The target is a rhodanese domain-containing protein from Mucorales.

Target sequence: MSKFFASAQRFSRHIQVQRHLAQRLTLSSPSITTTAASWAAPRRAYSTEPSSSVVNFKDIQAIIKNKNKNCHLIDVREKTELMQGFIPTAENVPLSQFGKAWSLSADDFEAEFGFPKPDQNDTMVVYCQAGIRSAKAAGFLSQLGYEKIQNYQGSWADYAAKTKSP

Starting binder sequence: QSPFISERGMRRTYRGHKNRAEIRLGPNSPKFRRLKREYRRIVRRFKRRVKRLKKQGPGKVPPEDWPTGKTLRRALRRAFDRIAQ

Structure prediction before any mutation:
């Protein structure tokens, strides 16, 4: 038994993914277009950029409370960062592994990360430590066809400040 | 090419689910220790079932109950839901 599980401690991070293609958002900042319809206007204005959807702490609290199975709170920090604290219900997919992670089949994704791969029609709420990595993550997911992407820009820094007393 | 989960597949699947559980529950929590024991028990059962079914064939076991990657992941998810609440 111990031999069977001893190899489970081998952590491989050989997939370096530099998804430098997510810079489609540099054109129109700030933009305040809020559209929920996915393909309803797919040929409309080349507005394929993800997320005008930035969410705040109140929105995160609502997500935690509602426990919607079609809404996924994704912490894109490295695993060691989550040991210091994370937002309740969050699953972890480190940004450093995004290229491998989202190219995996549903079967292999769950084998790697321990939870089912989110469906493309589901809402994805991403956060990191301070909002920079999660903005990159949101862009990556948009390029993969996830249509309902939200970025908690305040991220763990904001959540921790608002839920803990000094 | 076997329809049953391989030993390498079992190790990989166990590792992913254990690592997620460690993050969610903490490495030193009693719930994590209990869940880890339950995961090991489930994997041992799957290993025995694969060995038996490879030797004797599936018999009357329906395909949805075969020891596959899908059914192992389902069993681990159910154990997490039961123990971690």

All structures and outcomes here are predictions, and none comes from an experiment.

Would we expect Arg20→Tyr, in the binder's first helix, to bind less well than the starting design?

Result: Yes, much weaker binding is predicted. Arg20 forms a salt bridge with the target's Glu91 and lies against Gly114 and Phe115. Tyrosine cannot supply that positive charge, and the mutant has no reliably modelled position on the target.

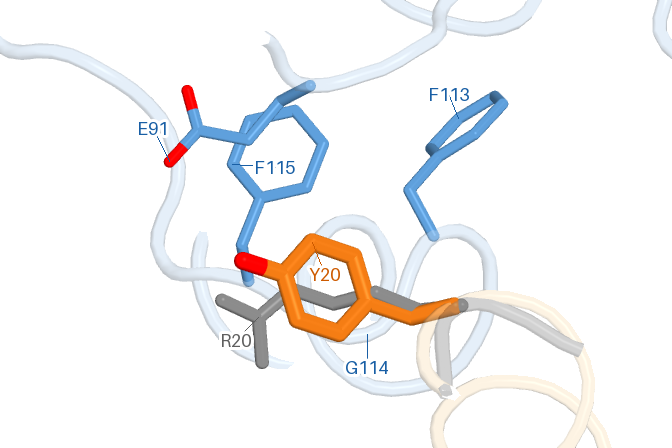
Arg20→Tyr near the target's Glu91, Gly114 and Phe115, with the old side chain gray, the new one orange and target residues blue. The close-ups each come from a single predicted structure, whose polar contacts are dashed; some don't hold up in repeat predictions, and the text doesn't count them.

How does Arg20→Met change binding?

Result: It erodes predicted binding. Methionine still touches the target's Glu91, Gly114 and Phe115, and the binder's Ile23 picks up Phe86 and Asn92. The salt bridge is gone, though, which suggests that a long, flexible side chain is not enough without the charge.

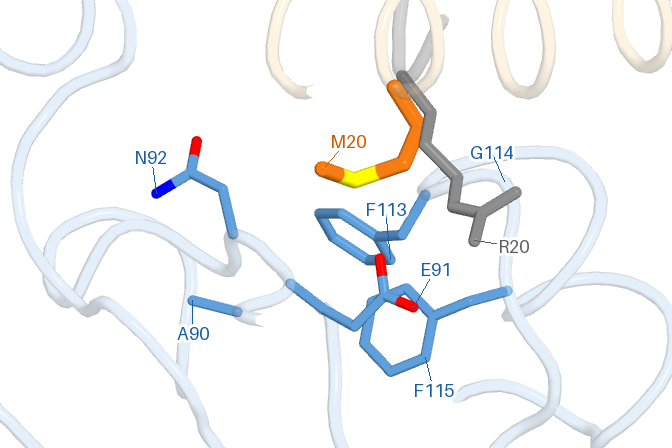
Arg20→Met with the target's Glu91, Gly114 and Phe115.

Is the binder predicted to attach better after Ile23→Phe?

Result: No, it is predicted to attach less well. Ile23, in the first helix, rests on the target's Lys79 and Leu82. The larger ring keeps Leu82 and reaches Phe86, Ala90, Glu91 and Asn92, but the binder shifts and its Glu22 loses a salt bridge to Lys79. The extra contact apparently fails to pay for that displacement.

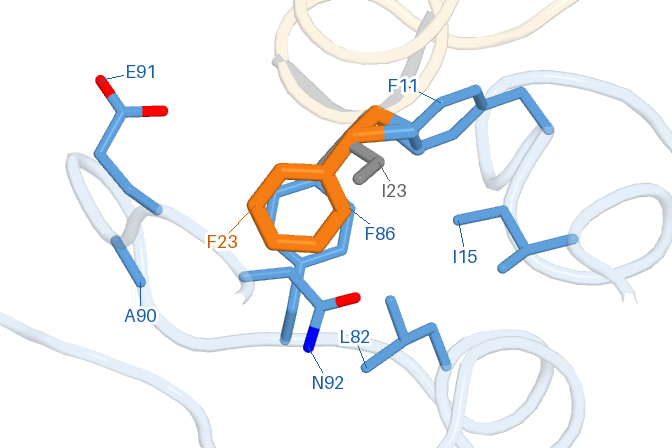
Ile23→Phe near the target's Leu82, Phe86 and Asn92, with the old binder laid onto the new pose.

Is the Glu22→Lys mutant expected to hold on as well as before?

Result: No, its computed hold is far weaker. Glu22, also in the first helix, pairs with the target's Lys79. Reversing the charge probably turns attraction into repulsion, and no dependable binding arrangement emerges.

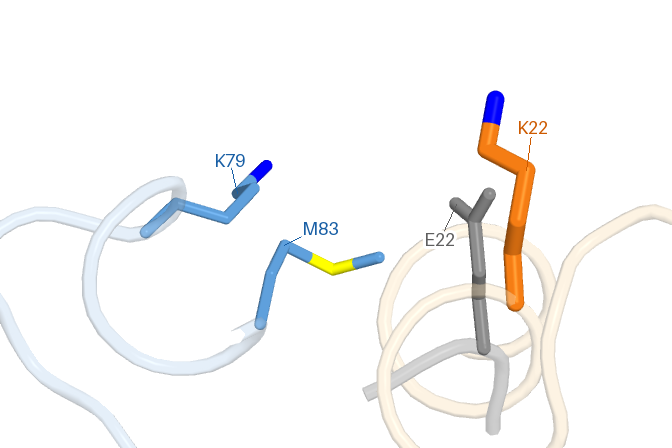
Glu22→Lys beside the target's Lys79 and Met83.

Is weaker binding predicted for Glu22→Leu?

Result: Yes, weaker binding is expected. Leucine only grazes the target's Lys79, and a new contact between the binder's Arg24 and the target's Thr89 does not compensate. Even a neutral replacement costs something, so the salt bridge itself seems valuable.

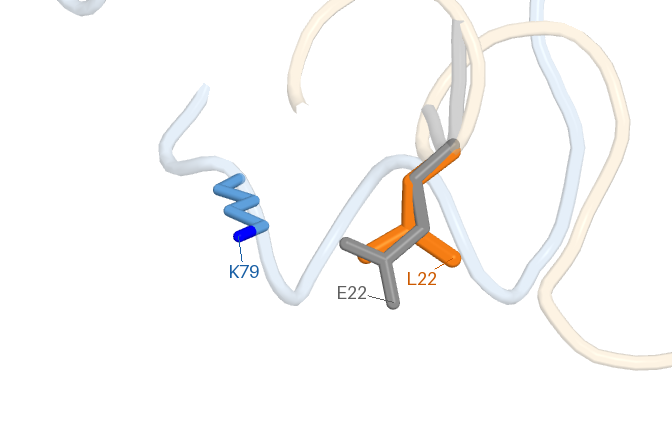
Glu22→Leu beside the target's Lys79, with the old binder laid onto the new pose.

What does Gly16→Asp do to binding?

Result: It sharply erodes predicted binding, leaving no trustworthy placement for the binder. Gly16 sits where the first helix skims the target from Ala111 to Gly114. A side chain may not fit there, and an acidic one would also approach the target's Glu112.

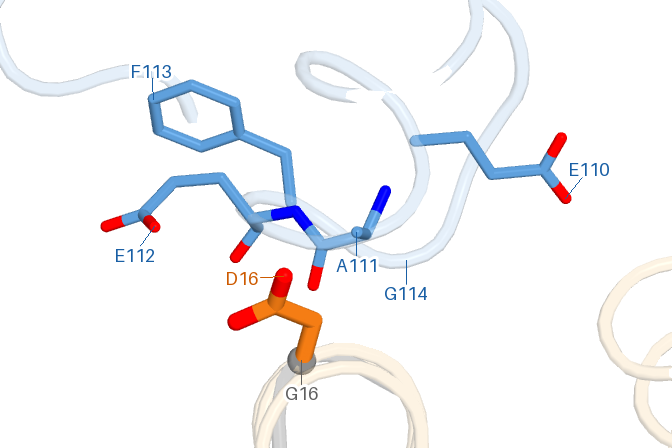
Gly16→Asp near target residues Glu110 to Gly114, with the mutant laid onto the earlier design's pose.

Is modelled attachment better after Pro27→Leu?

Result: Yes, it is predicted to be far better, and this mutant becomes the running best. Pro27, in a binder loop, just brushes the target's Met83, while leucine makes no lasting target contact. Elsewhere, the binder's His17 gains a hydrogen bond to the backbone of the target's Gly114. Removing a rigid proline may let the binder settle differently, but the contacts alone do not explain so large a gain.

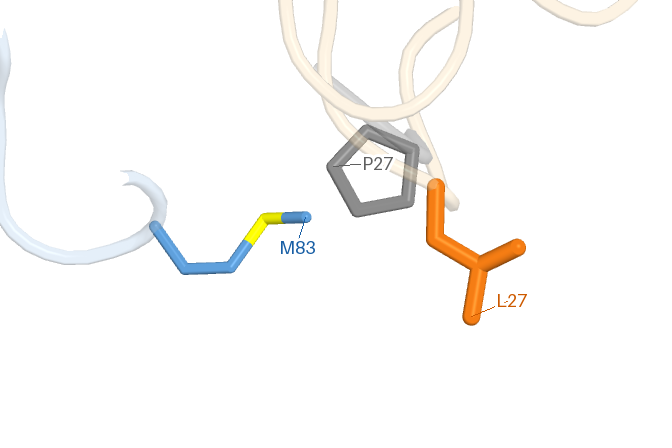
Pro27→Leu near the target's Met83.

Is His17→Phe predicted to keep as good a hold as the running best?

Result: Yes, and its modelled hold is better still, so the running best now carries Leu27 and Phe17. His17, in the first helix, touches the target's Glu110 and Gly114 and hydrogen-bonds to both. Phenylalanine keeps the packing without those bonds. The binder's Arg20 takes over the bond to the Gly114 backbone, losing some packing with Glu91 but keeping the salt bridge. Its Thr13 also meets the target's Ala111, and its Asn19 meets Lys79. A nonpolar ring seems to seat this helix better.

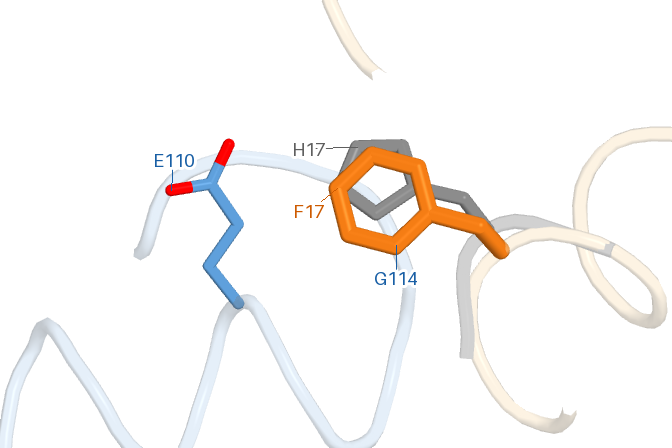
His17→Phe against the target's Glu110 and Gly114.

Would Arg12→Ile be expected to bind less well than the running best?

Result: No, comparable binding is expected, and the mutation is not kept. In the running best, this first-helix arginine hardly reaches the target's Ala111, whereas isoleucine nestles against Ala111 and Glu112. The binder's Arg20 regains packing with Glu91 but loses its Gly114 bond, and Arg24 bonds to the backbone of the target's Ala90. These exchanges appear to cancel.

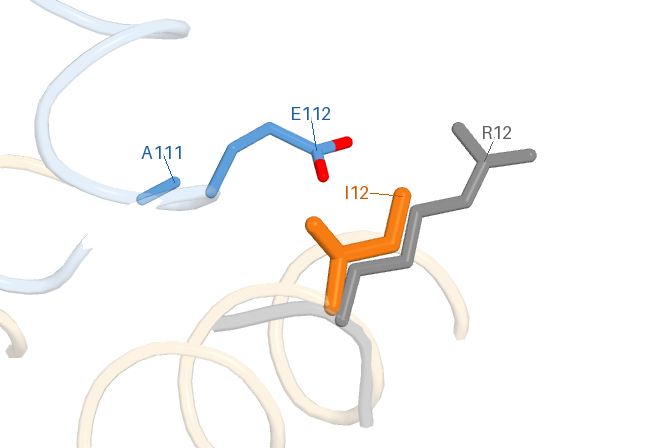
Arg12→Ile beside the target's Ala111 and Glu112.

How does Glu7→Leu affect binding?

Result: It leaves predicted binding about as is, and Glu7 stays. Neither side chain at this early position in the first helix makes steady contact with the target, which probably explains the indifference.

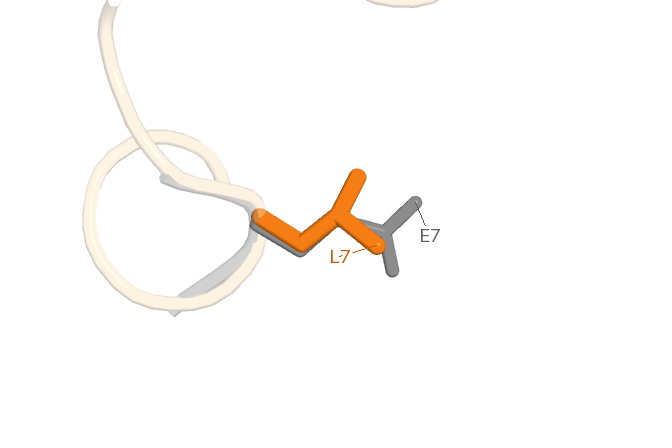
Glu7→Leu, with no target residue close enough to draw.

Is Phe17→Tyr expected to make the binder attach better?

Result: No, it is computed to attach less well. Tyrosine keeps the ring against the target's Glu110 and Gly114 and adds a hydrogen bond to Glu110, but the binder's Arg20 loses its bond to the Gly114 backbone. Histidine showed the same trade, so a polar group here may come at the expense of Arg20's placement.

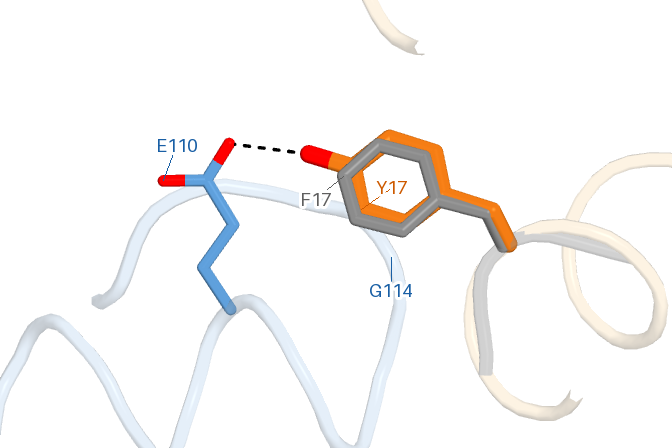
Phe17→Tyr against the target's Glu110 and Gly114.

As modelled, does the Glu22→Tyr mutant hold the target as well as before?

Result: No, its predicted hold is much weaker. The ring leans on the target's Met83 instead of pairing with Lys79. As with lysine and leucine, the missing negative charge is the likely problem.

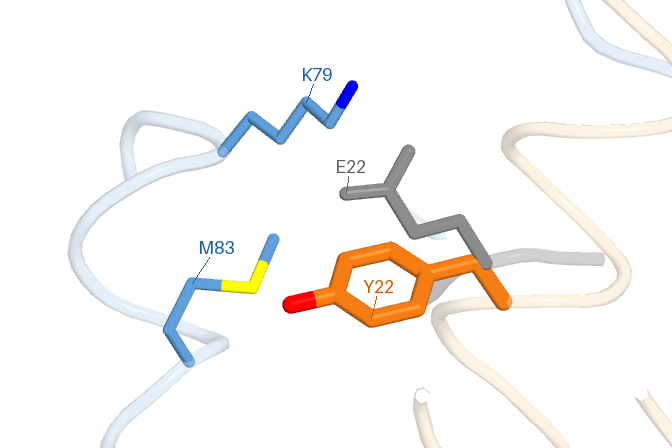
Glu22→Tyr with the target's Lys79 and Met83.

Is weaker binding expected from Arg20→Tyr now that Leu27 and Phe17 are in place?

Result: Yes, far weaker binding is predicted. This time the tyrosine settles against the target's Glu91, Gly114 and Phe115, but both the Glu91 salt bridge and the Gly114 hydrogen bond vanish. New contacts from the binder's Ile23 to Phe86 and from Arg24 to the Ala90 backbone do not rescue it. Arginine's charged, hydrogen-bonding tip looks hard to replace.

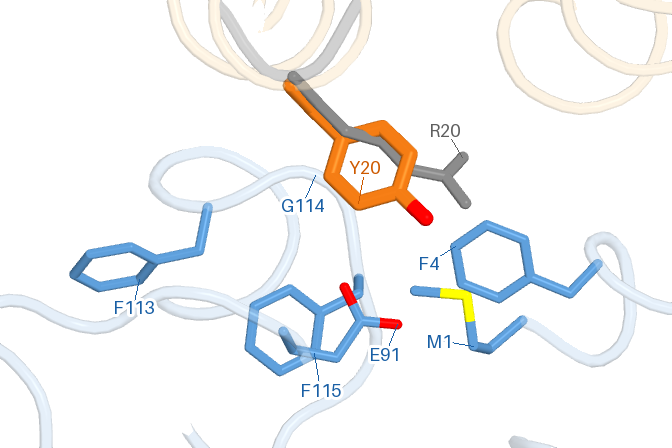
Arg20→Tyr near the target's Glu91, Gly114 and Phe115, with the old binder laid onto the new pose.

What happens to binding with Gly16→Lys?

Result: Predicted binding drops steeply, with no convincing docked arrangement. A positive charge might seem to suit the target's nearby Glu112, yet lysine fares as poorly as aspartate. That points to a lack of room where glycine passes Ala111 to Gly114.

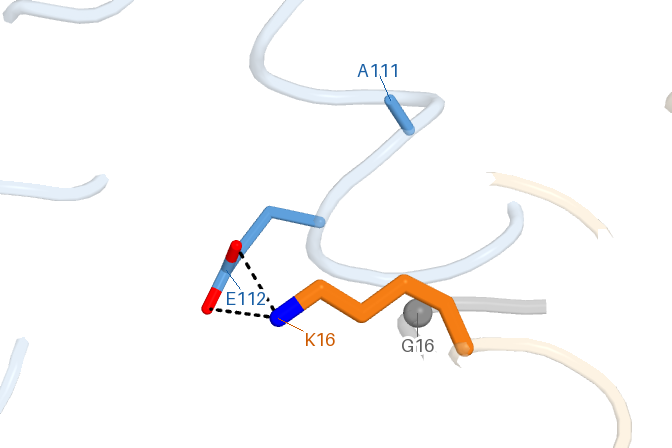
Gly16→Lys near the target's Ala111 and Glu112.

Is the binder predicted to attach better with Ile23→Val?

Result: No, it is modelled to attach about as before, so Ile23 stays. Valine keeps the target's Lys79 and Leu82 but no longer reaches Asn92, while the binder's Glu22 gains contact with Met83. The site seems to accept a smaller branched side chain more readily than a large ring.

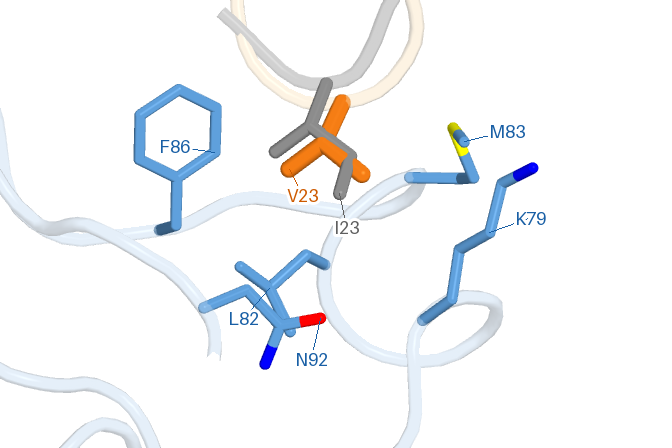
Ile23→Val with the target's Lys79, Leu82 and Asn92.

Is Tyr14→Trp expected to hold on as well as the running best?

Result: No, it is predicted to hold on far less well. Neither ring at this first-helix position steadily touches the target. Yet the binder's Thr13 loses the target's Ala111 and Phe17 loses Glu110 and Gly114, while Ile23 gains Phe86 and Arg24 bonds to the Ala90 backbone. The bulkier ring may disturb how the helix sits.

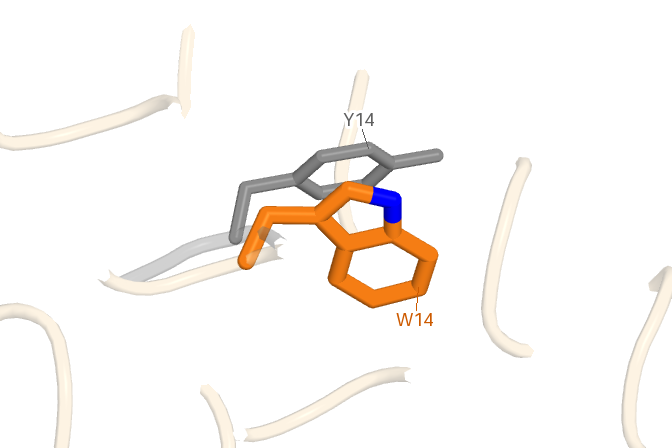
Tyr14→Trp, with the old binder laid onto the new pose and no target residue close enough to draw.

Should Arg24→Ser be expected to bind less well?

Result: Yes, weaker binding is expected. Arg24, in the first helix, lies against the target's Phe86 and forms a salt bridge with Glu91. Serine is short and uncharged, so it loses the bridge and scarcely reaches Phe86. Either loss could account for the decline.

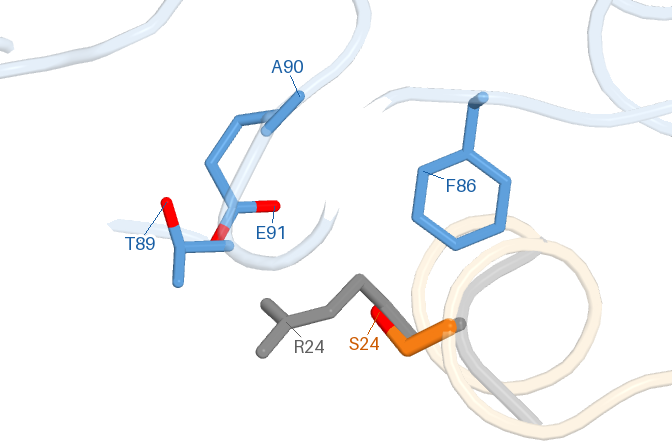
Arg24→Ser near the target's Phe86 and Glu91.

The best design overall carries Pro27→Leu + His17→Phe. It is predicted to bind far better than the starting design, with a confidently modelled interface.

Final binder sequence: QSPFISERGMRRTYRGFKNRAEIRLGLNSPKFRRLKREYRRIVRRFKRRVKRLKKQGPGKVPPEDWPTGKTLRRALRRAFDRIAQ

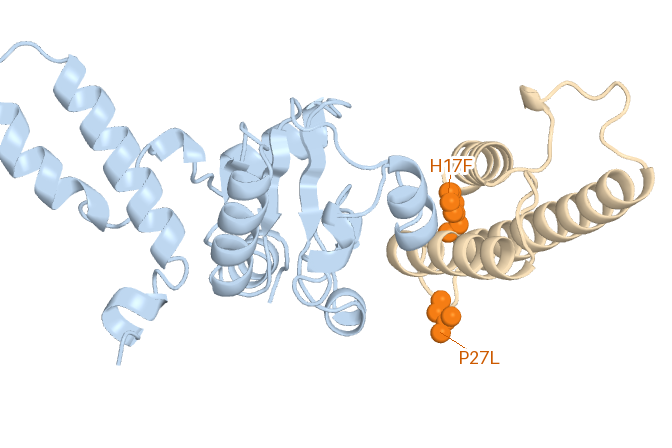
The final complex, with the target pale blue, the binder pale orange and the side chains that differ from the start as orange spheres.

For this target, the predictions favor a binder helix with well-placed complementary charges. Arg20 and Arg24 both pair with the target's Glu91, with Arg20 also bonding to the Gly114 backbone and Arg24 covering Phe86, while Glu22 pairs with the target's Lys79. In the binder's third helix, Arg73 pairs with the target's Asp107 and Glu110, and Arg77 with Glu110, though neither arginine was mutated. The binder's Thr13 and Asn19, also untested, add contacts with Ala111 and Lys79.

Around those charges, the predictions favor a close fit: glycine at binder position 16, a nonpolar phenylalanine at 17 over the target's Glu110 and Gly114, and isoleucine or valine at 23 against Lys79 and Leu82. They also prefer leucine to proline at 27, for reasons that remain unclear, while positions 7 and 12 tolerate the swaps tried. They argue against removing the charges at 20, 22 or 24, adding a side chain at 16, putting a polar ring at 17, or adding bulk at 14 or 23, even when the change brings new contacts.